# Fitting a nanobody to a cold-shock domain

An arginine projects from a strand at one edge of this site, beside a patch of valine and isoleucine and a glycine-rich loop. The target is a cold-shock DNA-binding domain protein from the Bacteroidota/Chlorobiota group, and the binder is a nanobody.

Target sequence: MAARRGVVKWFDAKKGYGFIIHPEGGADIFVHYSQIISERRFKTLRTGQIVEFELHEGPKGLHARNVVPLDEVQRKAASGERTPRQQQSHSLSRS

Starting nanobody: EVQLVESGGGLVQAGGSLRLSCVASGITLSDSLLAWYRQPPGNERDWVATINSGETLYADSVKGRFTVSRDNAKNTLYLQMNSLEPEDTATYYCWDSKSDIWGQGTLVTVSS

Predicted structure:
């Protein structure tokens, strides 16, 4: 299943869940902390954070699996670095 | 081949307005989730605004002052910035979700 890129709408770190803005419009996409793949010890997301994820539909609606925050690539891009390696490595920060 | 180019930045007095543009080439923006980010001098990049198929979302710090929009005929994303304050000083970047491509940025300096 192909990964999608989206932006976190909100995430409640106390309850361990939140939503991603659907990249093509429509219903918001549920994300649970257990699906976050991050180098950080405490799994959380921030409003406006760019993530890569698998979109799934279940009985309760749309949900995300294998959610990868792209913070490291995003930070380097904001510093003005536009190398092909930077663009291609952002989704692999955990490997 | 695929590029995003921001423009419209500059020096403006507090309380003023600027309109930033992000022109895409090599891709079509009409179906993409698009976003603006900014990086203040010496600080990390912050999210500003997101737009998809007509839904918009804004950071609390800019809500009511900034408006994101797009012109599909011109393949261009816009950020209208009103009531600018010195804290809005930053390099502004556009981002396209489909290509995962960033522009090079455009500098906005707000003087008091």

All structures and binding effects here are computed, and none is measured. Residues are numbered sequentially along each chain, without an antibody numbering scheme. Each mutant is made from, and compared with, the parent sequence, meaning the best design so far. Target residues are marked as such; all others belong to the binder.

## Mutant 1

Problem: L33 in CDR1 rests on target V7, I21 and P23, while S53 in CDR2 hydrogen-bonds to the backbone of target E24. What does L33E+S53A do?

Solution: It is predicted to bind worse. The pose shifts, E33 loses target I21, and A53 only grazes target E24. A charge on a nonpolar patch and a missing hydroxyl could both contribute.

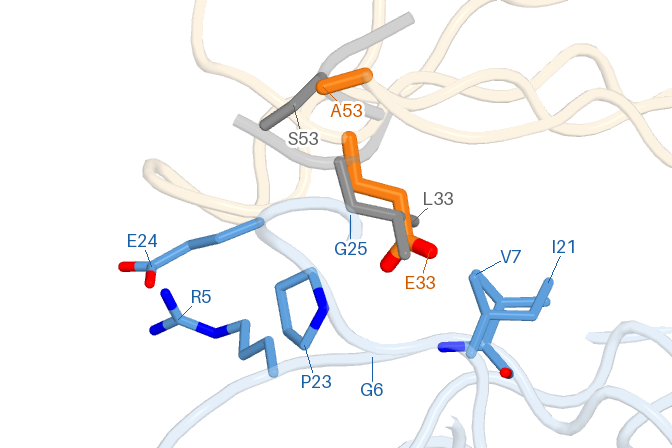
L33E+S53A near target V7, I21, P23 and E24, with old side chains gray, new ones orange and target residues blue. Dashes in these pictures mark polar contacts in a single prediction; the text counts only contacts that most of the models share.

## Mutant 2

Problem: T50 in CDR2 touches target V7 and I21, and S53 bonds to the target E24 backbone. How does T50V+S53N compare?

Solution: It scores below the parent sequence. In a shifted pose, V50 keeps only target V7, and N53 brushes the loop without bonding to it. Either loss may be responsible.

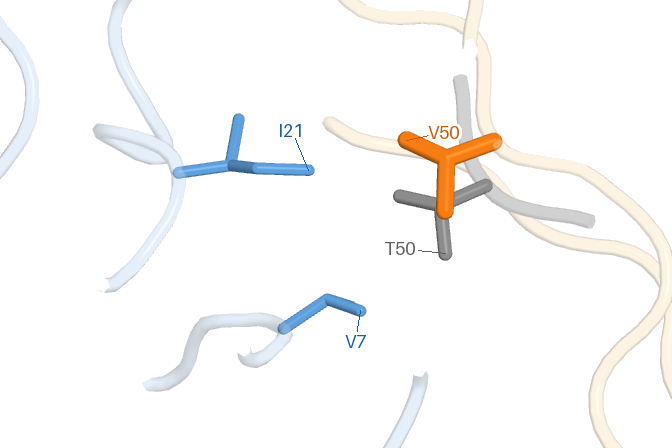
T50V beside target V7 and I21.

## Mutant 3

Problem: T50I+N52D replaces the same threonine, along with a CDR2 asparagine that hydrogen-bonds to the backbone of target H22. What is the effect?

Solution: The mutant is far inferior by the score. The binder moves, and I50 touches only target V7. D52 lies against target I21, and the bonds to target H22 and E24 are gone. Aspartate lacks asparagine's hydrogen-bond donor and may suit this acidic loop poorly, though neither swap is tested alone.

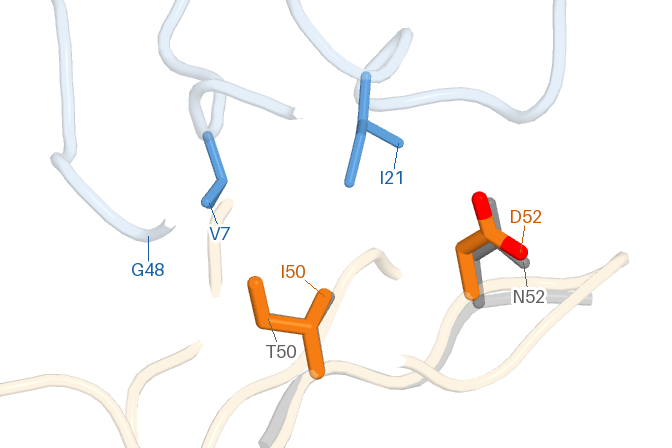
T50I+N52D near target V7, I21 and G48, with the old binder laid onto the new pose.

## Mutant 4

Problem: L33 covers target V7, I21 and P23, and D100 in CDR3 forms a salt bridge with target R5. How does L33I+D100F fare?

Solution: By the model, it is much less likely to bind. The pose changes, leaving I33 with only target P23, while F100 meets target R5 without a salt bridge. Isoleucine branches closer to the backbone than leucine and may fit badly, but the phenylalanine could share the blame.

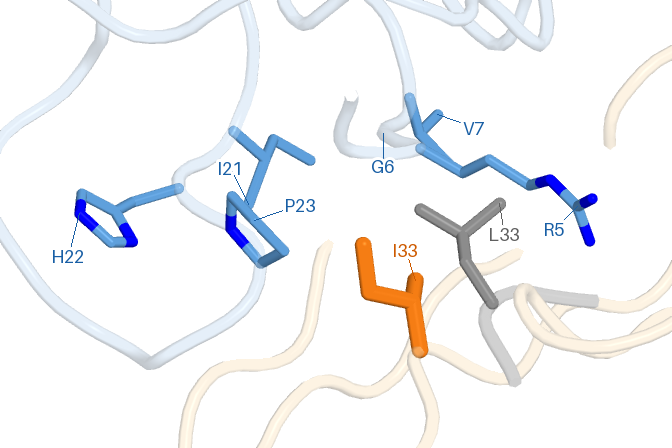
L33I beside target V7, I21 and P23.

## Mutant 5

Problem: S53G removes the side chain of the serine that bonds to the target E24 backbone. What follows?

Solution: Predicted binding is worse. G53 makes no lasting contact, and the binder shifts. This single swap suggests that contact with the target loop matters here, although glycine's flexibility may also carry a cost.

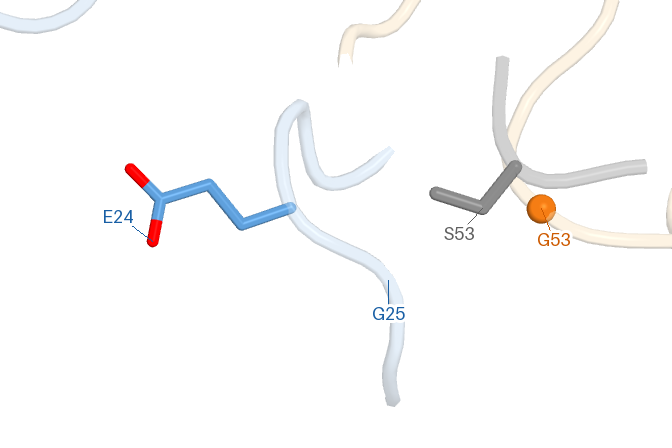
S53G beside target E24 and G25.

## Mutant 6

Problem: D31 in CDR1 grazes target P23, and D100 pairs with the charge of target R5. What happens with D31N+D100N?

Solution: This mutant scores above the parent sequence and takes its place. N31 still grazes target P23, N100 rests on target R5 without the salt bridge, and W95 gains target V7. The salt bridge thus appears dispensable. Shedding two negative charges may help near the target's acidic residues, but the contacts do not settle which swap matters.

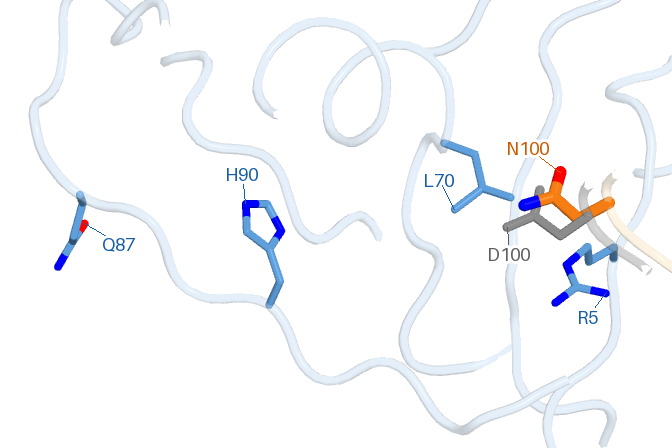
D100N with target R5 and L70.

## Mutant 7

Problem: S53 bonds to the target E24 backbone, and W95 in CDR3 spans target R5, V7 and I50. What does S53A+W95F do?

Solution: It is predicted to bind far worse. A53 only skims target P23, and F95 retains just target I50. As the pose moves, L33 and T50 lose target I21, and W102 loses target I50. The smaller ring probably cannot span the strands, though the serine swap may add to the damage.

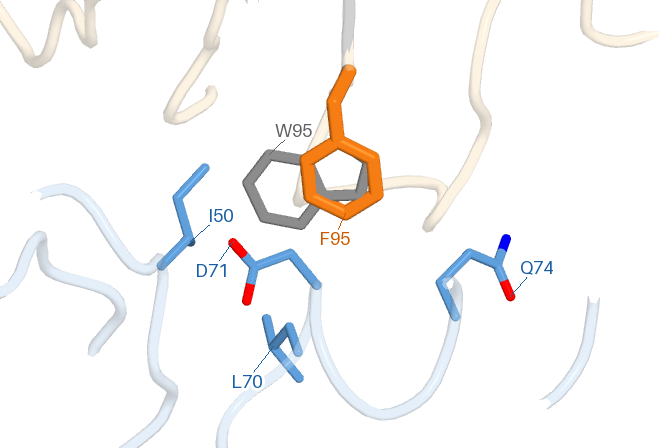
W95F near target I50, L70 and D71, with the old binder laid onto the new pose.

## Mutant 8

Problem: L33Y puts a large ring in place of the leucine on target V7, I21 and P23. How does it compare?

Solution: It scores far below the parent sequence. Y33 keeps those contacts, adds target G6, and hydrogen-bonds to the backbones of target V7 and I21. However, the binder shifts, T50 leaves target V7, and E55 loses a salt bridge with target K9. The ring seems to gain its contacts at its neighbors' expense.

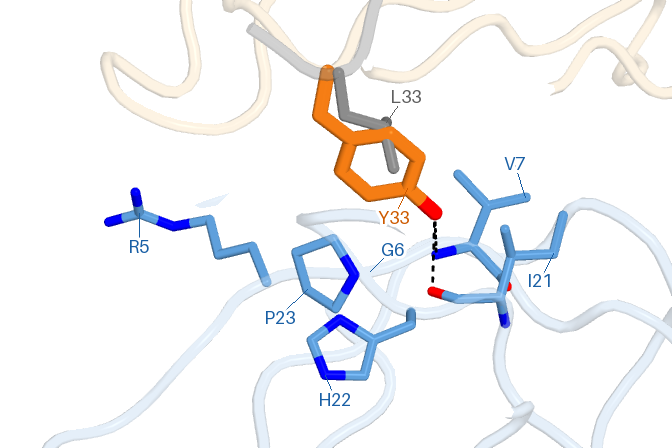
L33Y near target G6, V7, I21 and P23, with the old binder laid onto the new pose.

## Mutant 9

Problem: N52 hydrogen-bonds to the backbone of target H22. What is the effect of N52R?

Solution: The model finds it less likely to bind. R52 keeps that bond, adds one to the target G26 backbone, and touches target I21 and G25. Yet the pose shifts, parting T50 from target V7, S53 from target E24, and E55 from target K9. The long side chain probably displaces the rest of CDR2.

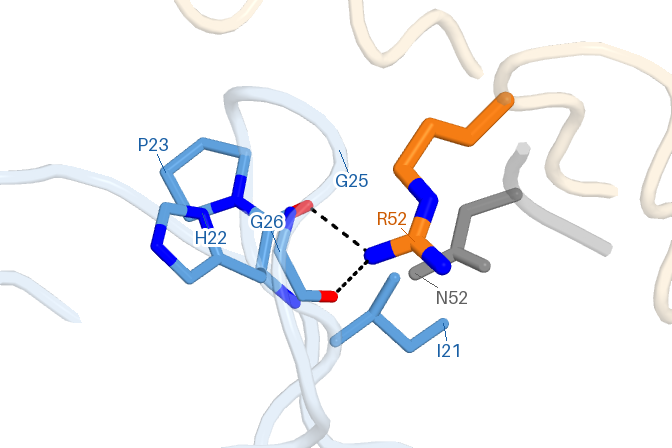
N52R beside target I21, H22, G25 and G26.

## Mutant 10

Problem: W95S puts a small polar residue where tryptophan meets target R5, V7 and I50. What results?

Solution: The mutant is far inferior by the score. S95 hardly reaches target I50, and the shifted binder loses the backbone bond from S97 to target R5, although K98 picks up target P23. This lone swap suggests that the broad ring anchors CDR3.

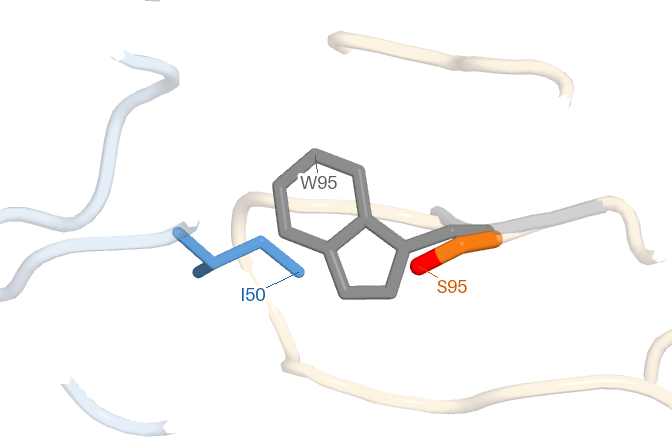
W95S beside target I50, with the old binder laid onto the new pose.

## Mutant 11

Problem: T50 touches target V7 and I21, W95 covers target R5, V7 and I50, and S97 lies against target R5, bonding through its backbone. How does T50M+W95I+S97D fare?

Solution: It is predicted to bind far worse. No reliable pose emerges, so its contacts cannot be read. Losing tryptophan is a plausible cause, given mutant 10, but the swaps cannot be separated.

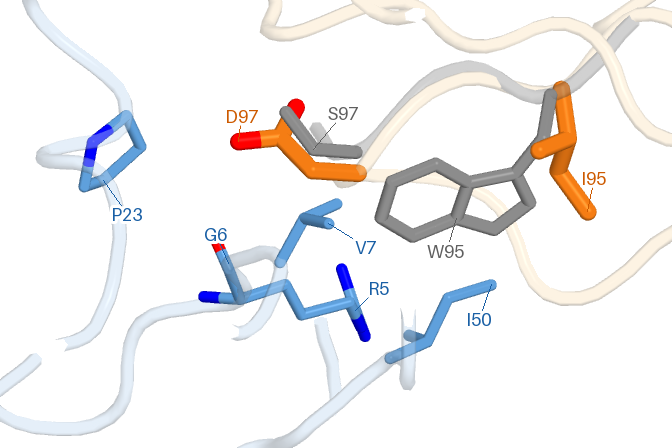
W95I+S97D near target R5, V7 and I50, with the mutant laid onto the earlier design's pose.

## Mutant 12

Problem: G54 in CDR2 has no lasting contact with the target. What does G54R do?

Solution: It is predicted to bind better and becomes the parent sequence. R54 lies on target G25, hydrogen-bonds to the backbones of target G25 and G26, and forms a salt bridge with target D28. L33 also gains target G6. Glycines leave the loop's backbone accessible, and arginine apparently reaches it from an unused position without disturbing the pose.

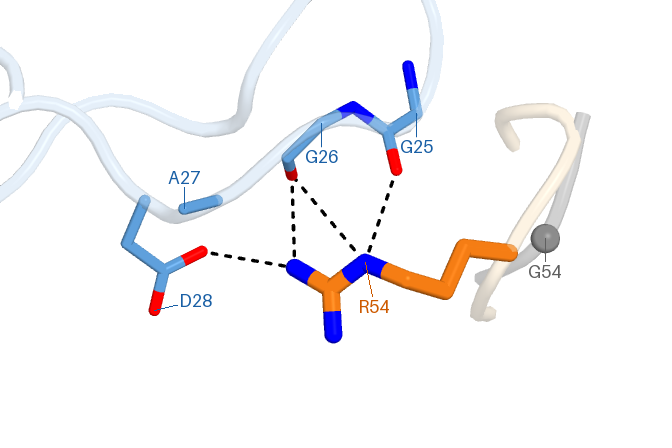
G54R beside target G25, G26 and D28.

## Mutant 13

Problem: R54 engages target G25, G26 and D28, while W95 covers the target's strands. What happens with R54N+W95L?

Solution: It scores far below the parent sequence, and the model cannot place it with confidence. Both swaps shorten side chains that mattered in single-swap mutants, so both may contribute.

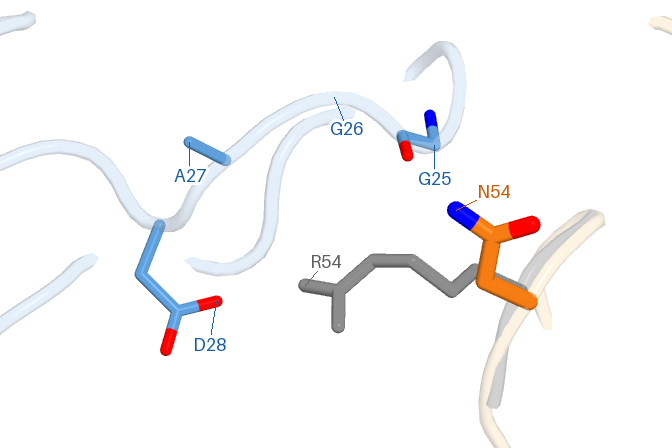
R54N near target G25, G26 and D28, with the mutant laid onto the earlier design's pose.

## Mutant 14

Problem: L33 now touches target G6, V7 and P23, R54 holds the target's glycine-rich loop, and N100 rests on target R5. How does L33I+R54Y+N100T compare?

Solution: By the model, it is much less likely to bind. I33 touches target I21 and P23, and T100 stays on target R5. Y54 keeps target G25 but lacks the hydrogen bonds and salt bridge, while N52 and S97 lose their bonds to the target too. This thinner polar network may explain the drop, with no single swap isolated.

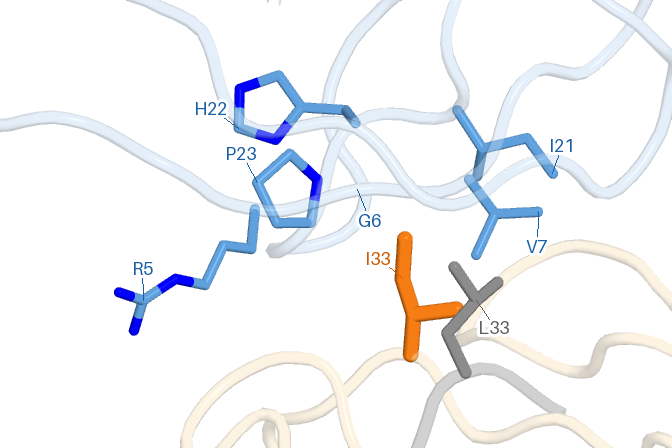
L33I beside target G6, V7, I21 and P23.

## Mutant 15

Problem: L33 lies on target G6, V7 and P23, whereas S99 in CDR3 only brushes target R5. What does L33N+S99T do?

Solution: Predicted binding is far worse. T99 remains peripheral, but N33 keeps only target P23. The pose shifts, breaking the bonds from N52 to target H22 and from R54 to target G25. A polar amide on the nonpolar patch is the likelier cause.

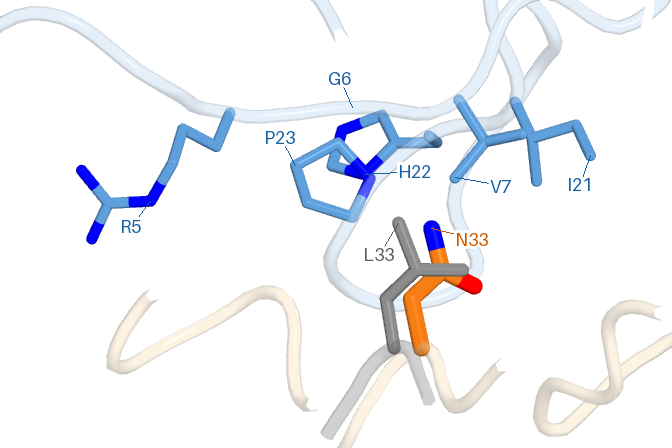
L33N beside target G6, V7 and P23.

## Mutant 16

Problem: S99A removes the hydroxyl from the serine that brushes target R5. What is the effect?

Solution: It scores about level with the parent sequence, which is retained. A99 makes the same faint contact, suggesting that the hydroxyl contributes little.

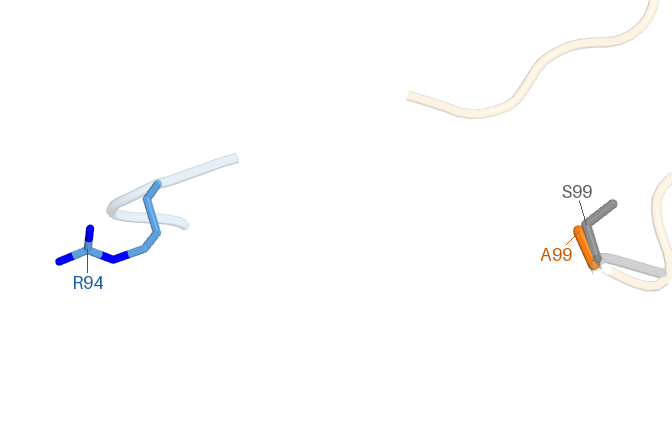
S99A with target R94.

## Mutant 17

Problem: S32 in CDR1 grazes target P23, S53 now only skims target E24 and G25, and L57 in CDR2 touches target K9 and I21. How does S32T+S53P+L57V fare?

Solution: It is superior by the score, and all three swaps are kept. P53 sits against target E24 and G25, T32 still grazes target P23, and V57 retains only target I21. Target V7 trades L33 and W95 for W47, and S97 gains packing on target R5. Proline may restore loop contact and stiffen CDR2, but its share of the gain is unknown.

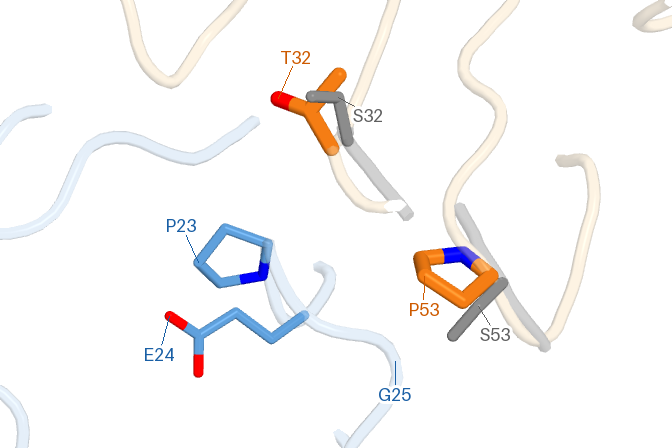
S53P+S32T near target P23, E24 and G25, with the old binder laid onto the new pose.

## The resulting design

The best design overall is mutant 17, carrying D31N+S32T+S53P+G54R+L57V+D100N. It scores far above the starting nanobody, and its predicted interface is confident.

Final sequence: EVQLVESGGGLVQAGGSLRLSCVASGITLSNTLLAWYRQPPGNERDWVATINPRETVYADSVKGRFTVSRDNAKNTLYLQMNSLEPEDTATYYCWDSKSNIWGQGTLVTVSS

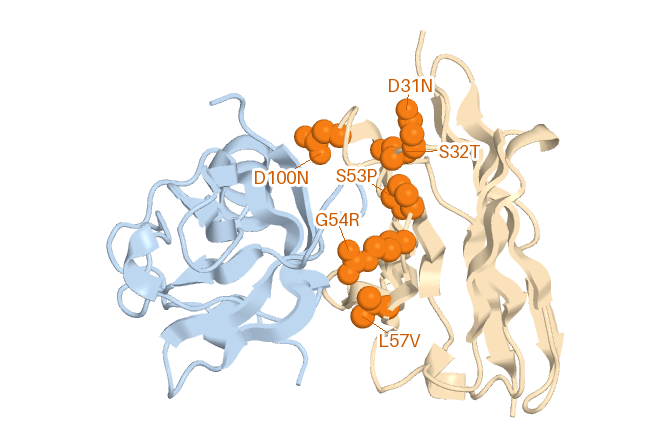
The whole final complex, with the target pale blue, the binder pale orange and side chains that differ from the start as orange spheres.

## What this target wants

The predictions favor a nonpolar core, with L33 on target I21 and P23, T50 on target V7 and I21, and the broad ring of W95 across target R5 and I50. Every mutant replacing one of these scores lower, though position 50 is never changed alone. Framework residues Y37, W47 and W102, none of them varied, complete the contact around target G48 and I50.

Along the target loop, the model favors a compact hydrogen-bond donor at 52, close contact from proline at 53, and arginine at 54. In the final pose, R54 keeps its bond to target G25 but not its salt bridge, while E55 pairs with target K9. Target R5 is held by the backbones of S97 and K98, and neutral asparagine suffices at 100.

The predictions argue against shrinking W95, emptying position 53, and putting bulky side chains at 33 or 52, where extra contacts come at the cost of the surrounding fit.